# Designing a nanobody against a barstar domain-containing protein

The target is a barstar (barnase inhibitor) domain-containing protein from Actinomycetes.

Target sequence: MIADLPEGESVAATTDRLRRDGRAVDLVPEAADKGELLDAFARALSLPAYFGHNLDALNDSLGDLHPGEPTTVVWLAGRIERDDPKLYGTVRQILEQSLPNDVDVLICHR

Starting nanobody, numbered sequentially along the chain: QVQLVETGGGLVQPGGSLKLSCAASGSISSFIVMGWYRQAPGKQRELVATMYSNGSTYSEDSVKGRFTISRDNAKNTVYLQMNSLKPEDTAVYYCNALELGRYDEDYWGQGTQVTVSS

Here is the predicted structure of the unmutated complex.
Amino acid sequence: MIADLPEGESVAATTDRLRRDGRAVDLVPEAADKGELLDAFARALSLPAYFGHNLDALNDSLGDLHPGEPTTVVWLAGRIERDDPKLYGTVRQILEQSLPNDVDVLICHR
Amino acid sequence: QVQLVETGGGLVQPGGSLKLSCAASGSISSFIVMGWYRQAPGKQRELVATMYSNGSTYSEDSVKGRFTISRDNAKNTVYLQMNSLKPEDTAVYYCNALELGRYDEDYWGQGTQVTVSS
């Protein structure tokens, strides 16, 4: 489901290990604001072109995810967590409530 | 339509305590994020503390250890316990909430004044 990458652990090494273990790994890179964050999730999760680019749309889209294989999303959340803690916590709640069972999220706080 | 009403503000001396309350017109069990913001004269509104539905909290660095956010679902109320108050805590304090399924629409209270002065 959701876990935090321990401080000091390499994102690249963790990504390589997960892929060797047979998981798909998608990256949500650092974002400066809500719009960039939503764009990054849309790309990482291959959300459809009609994605509404808002938090309610993200929540609904997570419920419809069918990746067809075990998937880990690596979320680089450090910047959003520092700059907009409420947004960070809201997105974390959406992920905790709405991720399908075959999708994990690994949060990097760096 | 949900309404949030803050109470508990007032004038207090440095080092004193206040407990702010935010009463909701509906059940707070539907709120996934609740929190407190403050706005001092001439400054932008800033996040003070927030509570998520899983019970975890965030507090800004200048209030950590002094302010505690809590909730009472039976009373539909969120609290901010403010201890060791300083003149720099003087502001209008606002309650804020996000409802399940309406993450893009914030509810705001009218604000309550907190003044920390000798």

All structures and binding outcomes described here come from computation, not from experiment.

## 1. p.Val33Tyr

With p.Val33Tyr, the nanobody is predicted to bind worse than the starting design. Its Val33, in CDR1, only brushes the target's Lys86 and Thr90, and the tyrosine variant cannot be placed reliably on the target. A light contact need not mean spare room, and the ring may be too large here.

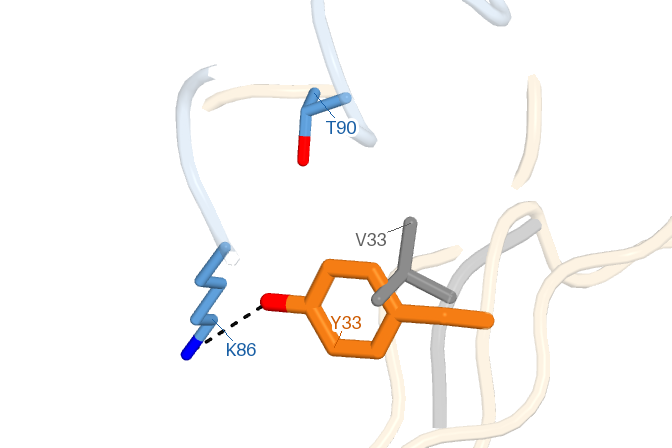
The p.Val33Tyr replacement beside target Lys86 and Thr90, with the old side chain gray, the new one orange and target residues blue. These views use one predicted model apiece and draw its polar contacts as dashes; the description keeps to bonds found in a majority of the models.

## 2. p.Gly101Leu

Predicted affinity falls sharply with p.Gly101Leu. Gly101, in the binder's CDR3, grazes target Asp56, and with leucine there the model finds no dependable binding arrangement. Glycine takes little space and permits unusual backbone angles, so leucine may crowd the loop or change its path.

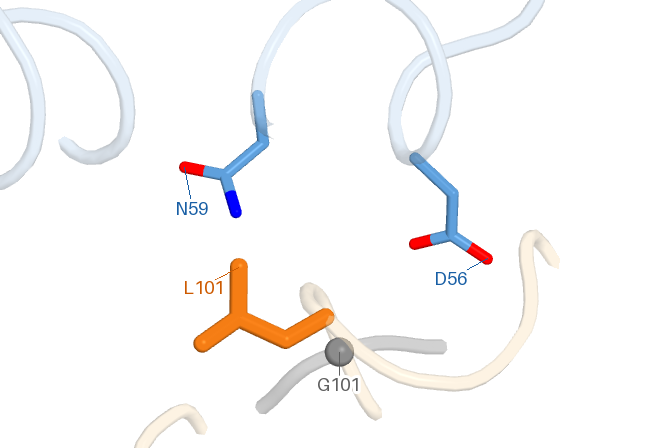
The p.Gly101Leu replacement with target Asp56 and Asn59.

## 3. p.Tyr52Arg

The replacement p.Tyr52Arg is predicted to weaken binding greatly. Tyr52, in CDR2, lies against the target's Gly89 and Gln93 and hydrogen-bonds to the backbone of its Pro85. The arginine variant has no trustworthy placement. A helical glycine leaves a shallow surface that a flat ring can cover, and a flexible, charged side chain is probably a poor substitute.

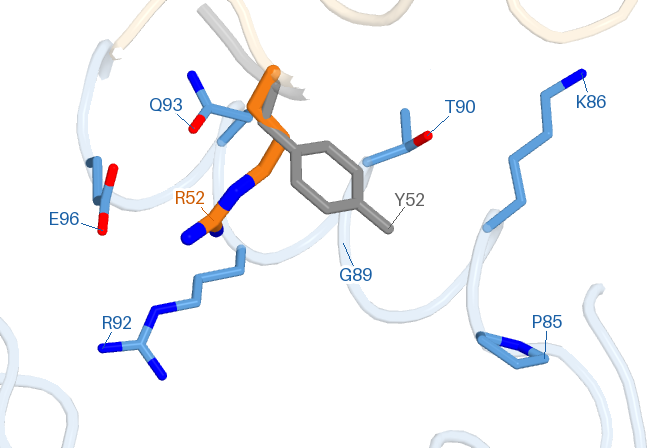
The p.Tyr52Arg variant laid onto the earlier pose, with target Pro85, Gly89 and Gln93.

## 4. p.Asn54Asp

Predicted binding is essentially unchanged by p.Asn54Asp. The binder's Asn54, in CDR2, makes only glancing contact with target Gln93 and Glu96. Aspartate keeps the shape but brings a negative charge close to Glu96, apparently at little cost. The starting design stays in place.

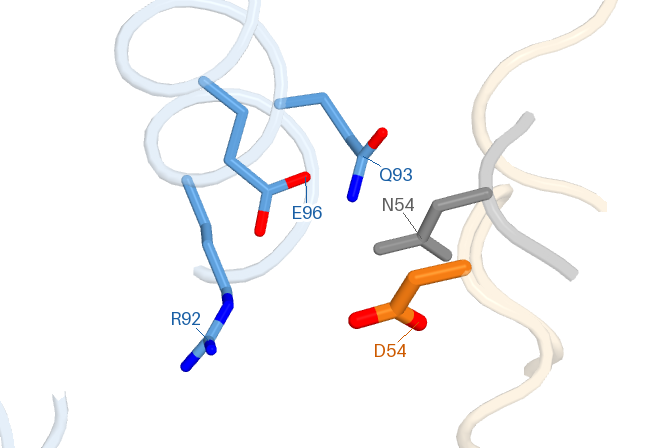
The p.Asn54Asp replacement with target Arg92, Gln93 and Glu96.

## 5. p.Arg102His

With p.Arg102His, predicted affinity holds about level, and the replacement is not kept. Arginine and histidine at this CDR3 position both hydrogen-bond to target Asp56 through the binder's backbone. Since that bond does not use the side chain, arginine's positive charge seems dispensable, even near an acidic residue.

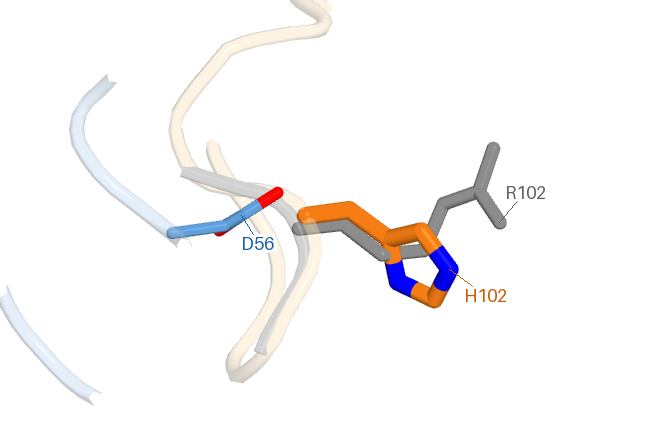
The p.Arg102His replacement with target Asp56.

## 6. p.Arg102Phe

The p.Arg102Phe variant is predicted to bind better and becomes the best design so far. Phe102 itself gives up the backbone hydrogen bond to target Asp56 and only skims that residue and the target's Asn54.

The larger changes are elsewhere. Binder Ile32 and Tyr52 now rest against target Thr90, and binder Asn54 against target Gln93. Meanwhile, binder Leu98 loses its packing with target Lys86, and binder Tyr103 loses both its packing with target Leu55 and its backbone bond to Asp56. The benefit may therefore be indirect, with CDR3 rearranging so that the other loops sit closer to the target.

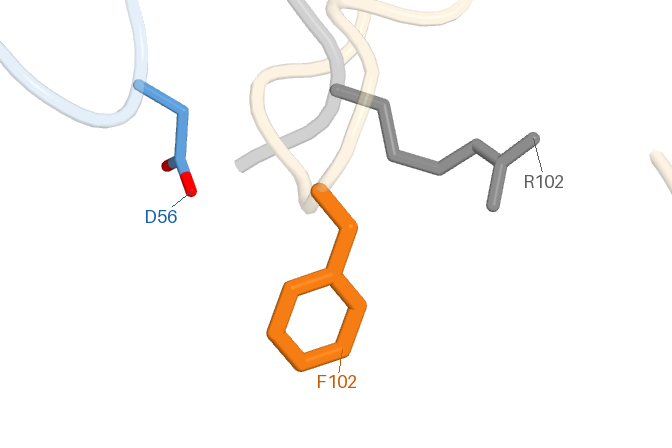
The p.Arg102Phe replacement with target Asp56, the old binder laid onto the new pose.

## 7. p.Asp104Tyr

Predicted binding is much weaker with p.Asp104Tyr than in the best design so far. Asp104, in CDR3, forms a salt bridge with target Lys34, nestles against Leu55 and hydrogen-bonds to the backbone of Leu55 and Asp56. A short carboxylate is well suited to meeting a lysine and backbone amides at once. Tyrosine is neutral and far larger, and the modelled complex becomes uncertain.

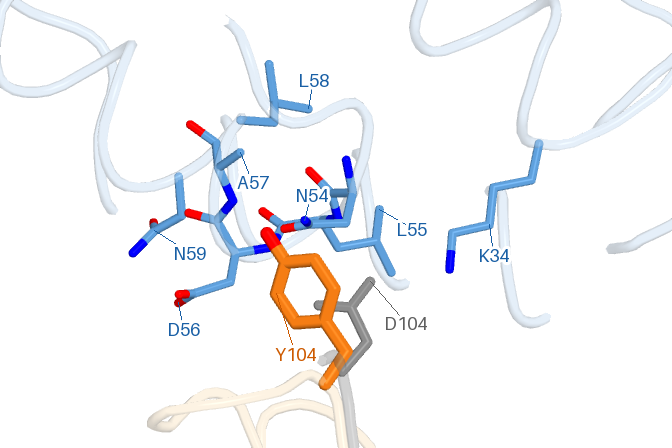
The p.Asp104Tyr variant laid onto the earlier pose, with target Lys34, Leu55 and Asp56.

## 8. p.Asn54Asp

In the Phe102 background, p.Asn54Asp leaves predicted affinity about where it was and is not adopted. The binder's Asn54 now hydrogen-bonds to target Gln93 and Glu96 and also leans on Gln93. Aspartate keeps only the packing, which suggests that these hydrogen bonds add little, perhaps because water can satisfy the same groups.

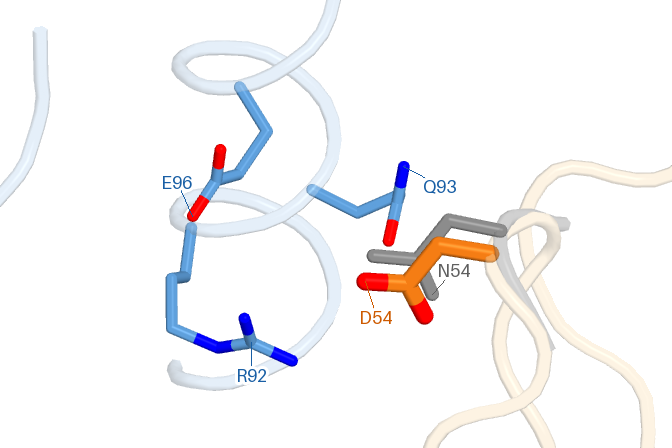
The p.Asn54Asp replacement with target Arg92, Gln93 and Glu96.

## 9. p.Gly101Ser

The p.Gly101Ser variant is predicted to bind about as well as the best design so far, which stands. Glycine lightly touches target Asp56, and serine does the same while also grazing the target's Asn54. Set beside the leucine result, this suggests that the position accepts a small side chain without profiting from it.

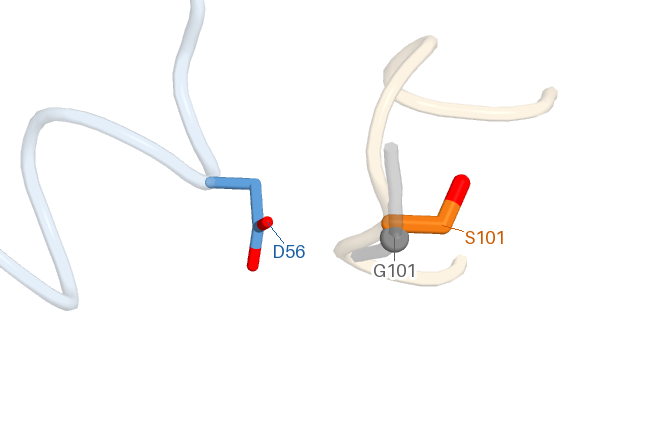
The p.Gly101Ser replacement with target Asp56.

## 10. p.Tyr52Trp

Predicted affinity rises with p.Tyr52Trp, which joins Phe102 in the best design so far. Tyr52 has been lying across target Gly89, Thr90 and Gln93. Tryptophan covers Lys86, Gly89 and Thr90 and adds a hydrogen bond to Thr90. Its broader ring system and indole NH plausibly explain the gain. Together with the arginine result, this points to a preference for an aromatic face against this helix.

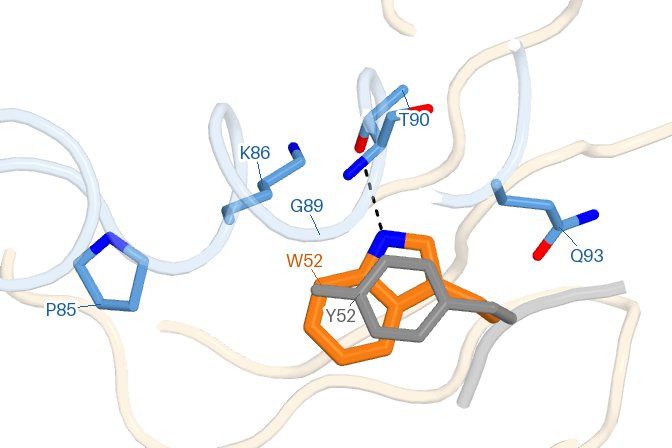
The p.Tyr52Trp replacement with target Lys86, Gly89, Thr90 and Gln93.

## 11. p.Leu98Glu

The replacement p.Leu98Glu makes no real difference to predicted binding and is not carried forward. Leu98, in CDR3, has only marginal contact with target Leu55 and Thr90, and glutamate is similarly loose against Leu55 and Lys86. No salt bridge forms with the lysine, so opposite charges being near each other is evidently not enough.

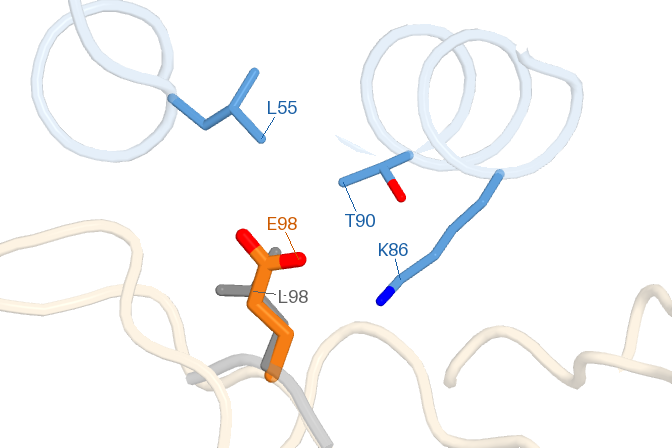
The p.Leu98Glu replacement with target Leu55, Lys86 and Thr90.

## 12. p.Leu98Pro

With p.Leu98Pro, the binder is predicted to bind far worse. Proline makes no consistent contact where leucine brushed target Leu55 and Thr90. Packing is also lost between binder Thr50 and target Lys86, binder Trp52 and target Thr90, and binder Leu100 and target Leu55. Since glutamate is tolerated, the likely cause is proline's restricted backbone, which could distort CDR3 and unseat its neighbors.

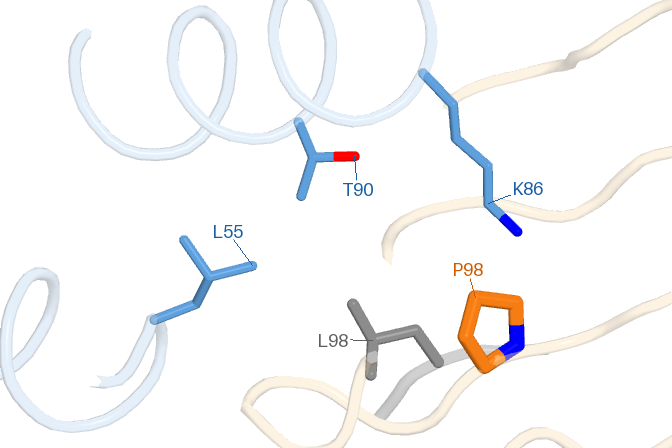
The p.Leu98Pro replacement with target Leu55, Lys86 and Thr90.

## 13. p.Gly101Val

Predicted affinity drops steeply with p.Gly101Val. In the best design so far, the backbone of Gly101 hydrogen-bonds to target Asp56, whereas the valine variant yields no convincing complex. With serine tolerated earlier and both leucine and valine strongly disfavored, the loop seems unable to accommodate a branched, hydrophobic side chain here.

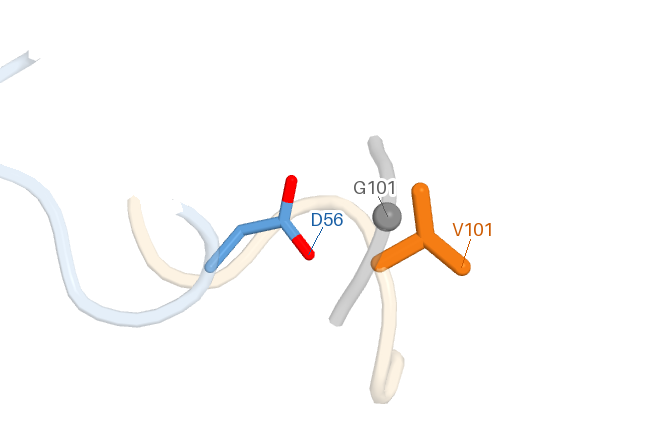
The p.Gly101Val variant laid onto the earlier pose, with target Asp56.

## 14. p.Asp104Leu

The p.Asp104Leu variant has much weaker predicted binding. Asp104 pairs with target Lys34, fits against target Asn54 and Leu55, and bonds to the backbone of Leu55 and Asp56. With leucine, the binder's position is no longer well defined. Leucine branches like aspartate but has neither charge nor hydrogen-bond acceptors in its side chain, so shape alone appears insufficient.

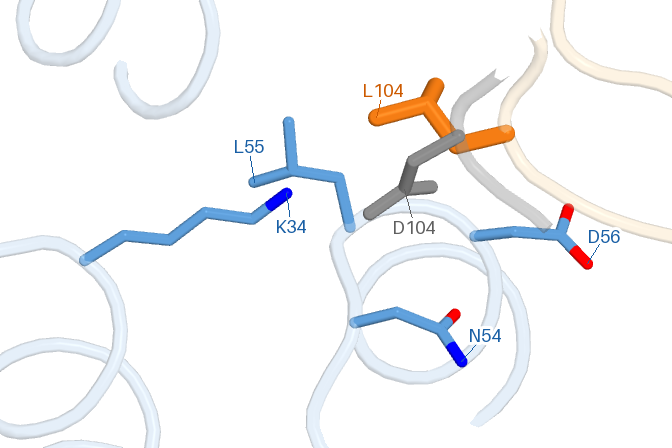
The p.Asp104Leu variant laid onto the earlier pose, with target Lys34, Asn54, Leu55 and Asp56.

## 15. p.Tyr103Gly

The replacement p.Tyr103Gly is predicted to strengthen binding, and the best design so far now carries it alongside Trp52 and Phe102. Tyr103, in CDR3, made extensive contacts in the starting design, but by this stage it has no stable contact with the target. Glycine forms a backbone hydrogen bond to target Asp56, perhaps because its flexibility lets the loop turn toward that residue. A side chain's value can change as the design around it changes.

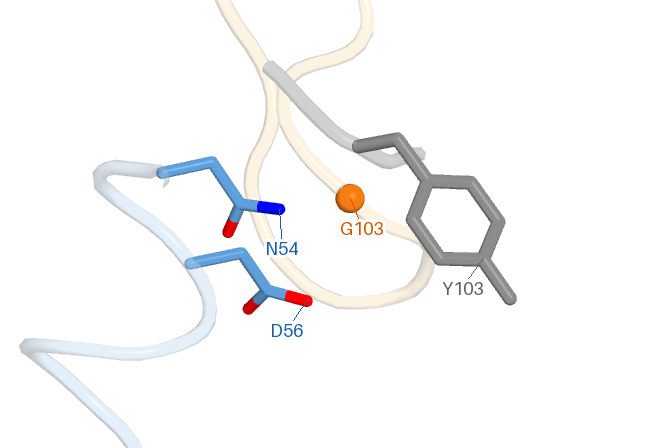
The p.Tyr103Gly replacement with target Asn54 and Asp56.

## 16. p.Leu98Arg

Predicted binding becomes far weaker with p.Leu98Arg. Leucine still only skims target Leu55 and Thr90, yet the arginine variant cannot be positioned with confidence. Glutamate was tolerated earlier, so charge as such is an unlikely cause. Arginine's length, or a positive charge near target Lys86, may be responsible.

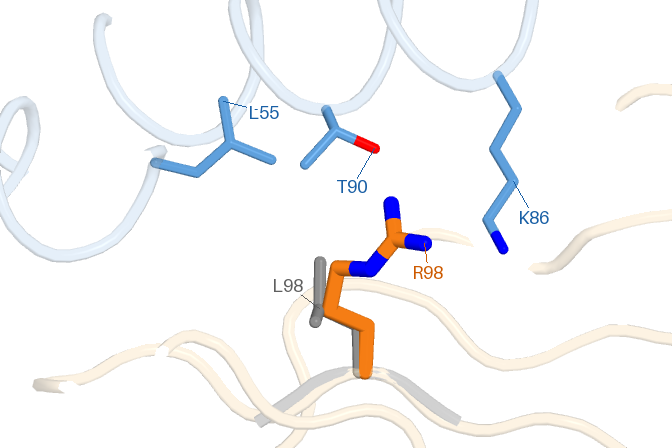
The p.Leu98Arg variant laid onto the earlier pose, with target Leu55, Lys86 and Thr90.

## 17. p.Ile32Leu

With p.Ile32Leu, predicted affinity falls a long way. Both side chains at this CDR1 position sit against target Thr90, Gln93 and Ile94. Elsewhere, binder Asp106 gains a salt bridge with target Lys86, while binder Gly103 loses its backbone bond to target Asp56. The different branching may nudge CDR3, but the contacts do not clearly account for so large a loss.

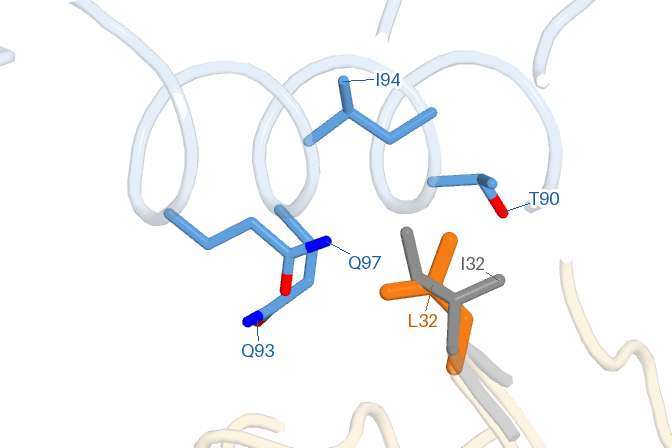
The p.Ile32Leu replacement with target Thr90, Gln93, Ile94 and Gln97.

## 18. p.Asp104Met

The replacement p.Asp104Met is predicted to weaken binding severely. The salt bridge to target Lys34 and the bonds to the backbone of Leu55 and Asp56 disappear, and methionine merely grazes target Ala3 as the binder shifts position. Binder Thr50 also leaves target Lys86, and binder Leu100 leaves target Asp56. With tyrosine and leucine similarly disfavored, the carboxylate appears to anchor the whole arrangement.

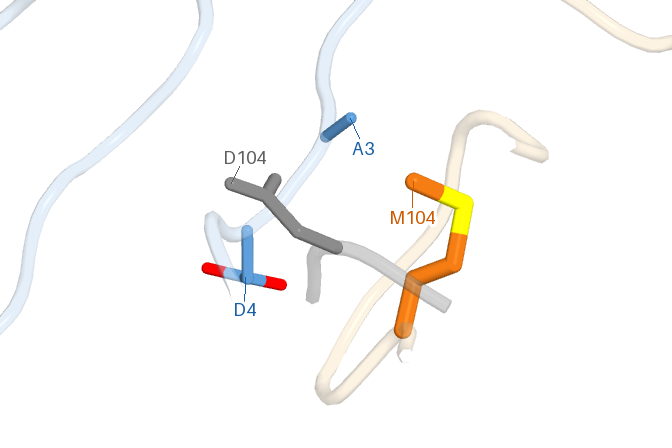
The p.Asp104Met replacement with target Ala3 and Asp4, the old binder laid onto the new pose.

## 19. p.Asn54Asp

Predicted affinity scarcely moves with p.Asn54Asp, and asparagine is retained. Aspartate preserves the packing and backbone hydrogen bond with target Gln93 but drops the side-chain bonds to Gln93 and Glu96. Packing also lapses between binder Thr50 and target Lys86, and between binder Leu100 and target Asp56. As in the earlier backgrounds, the choice between amide and acid seems to matter little.

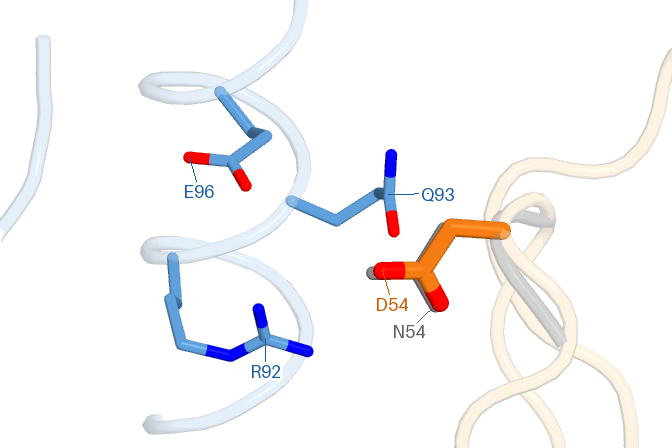
The p.Asn54Asp replacement with target Arg92, Gln93 and Glu96.

## The final design

The best design overall is p.Tyr52Trp + p.Arg102Phe + p.Tyr103Gly. It is predicted to bind far better than the starting nanobody, and its interface is modelled with confidence.

Final sequence: QVQLVETGGGLVQPGGSLKLSCAASGSISSFIVMGWYRQAPGKQRELVATMWSNGSTYSEDSVKGRFTISRDNAKNTVYLQMNSLKPEDTAVYYCNALELGFGDEDYWGQGTQVTVSS

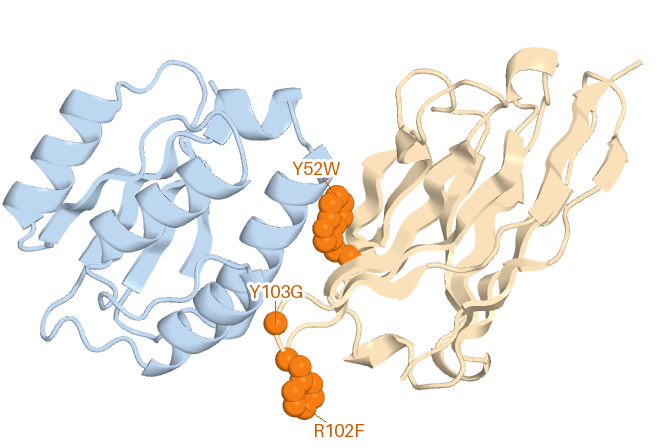
The whole final complex, with the target pale blue, the binder pale orange and the side chains that differ from the start as orange spheres.

## What this target wants from a binder

The predictions favor a binder that holds two patches. At the target's Lys34, Leu55 and Asp56, they favor aspartate at binder position 104, where it makes both a salt bridge and backbone hydrogen bonds. Binder Gly101 and Gly103 offer their backbones to target Asp56, while binder Leu100 lies against target Leu55, Asp56, Asn59 and Ile94. Phenylalanine is preferred at binder position 102, probably for its effect on the loop.

Along the target helix from Pro85 to Glu96, the predictions favor a broad aromatic ring that can donate a hydrogen bond, as binder Trp52 does to Thr90. They also favor isoleucine at binder position 32 and a compact residue such as valine at 33. Binder Tyr37 and Asn96 hydrogen-bond to target Lys86, and binder Ser53 to target Gln93, though these positions are untested. Binder position 54 accepts asparagine or aspartate about equally.

In the binder, the predictions argue against uncharged, bulky replacements for Asp104, branched hydrophobic residues at 101, proline or arginine at 98, arginine at 52, tyrosine at 33 and even the seemingly conservative leucine at 32.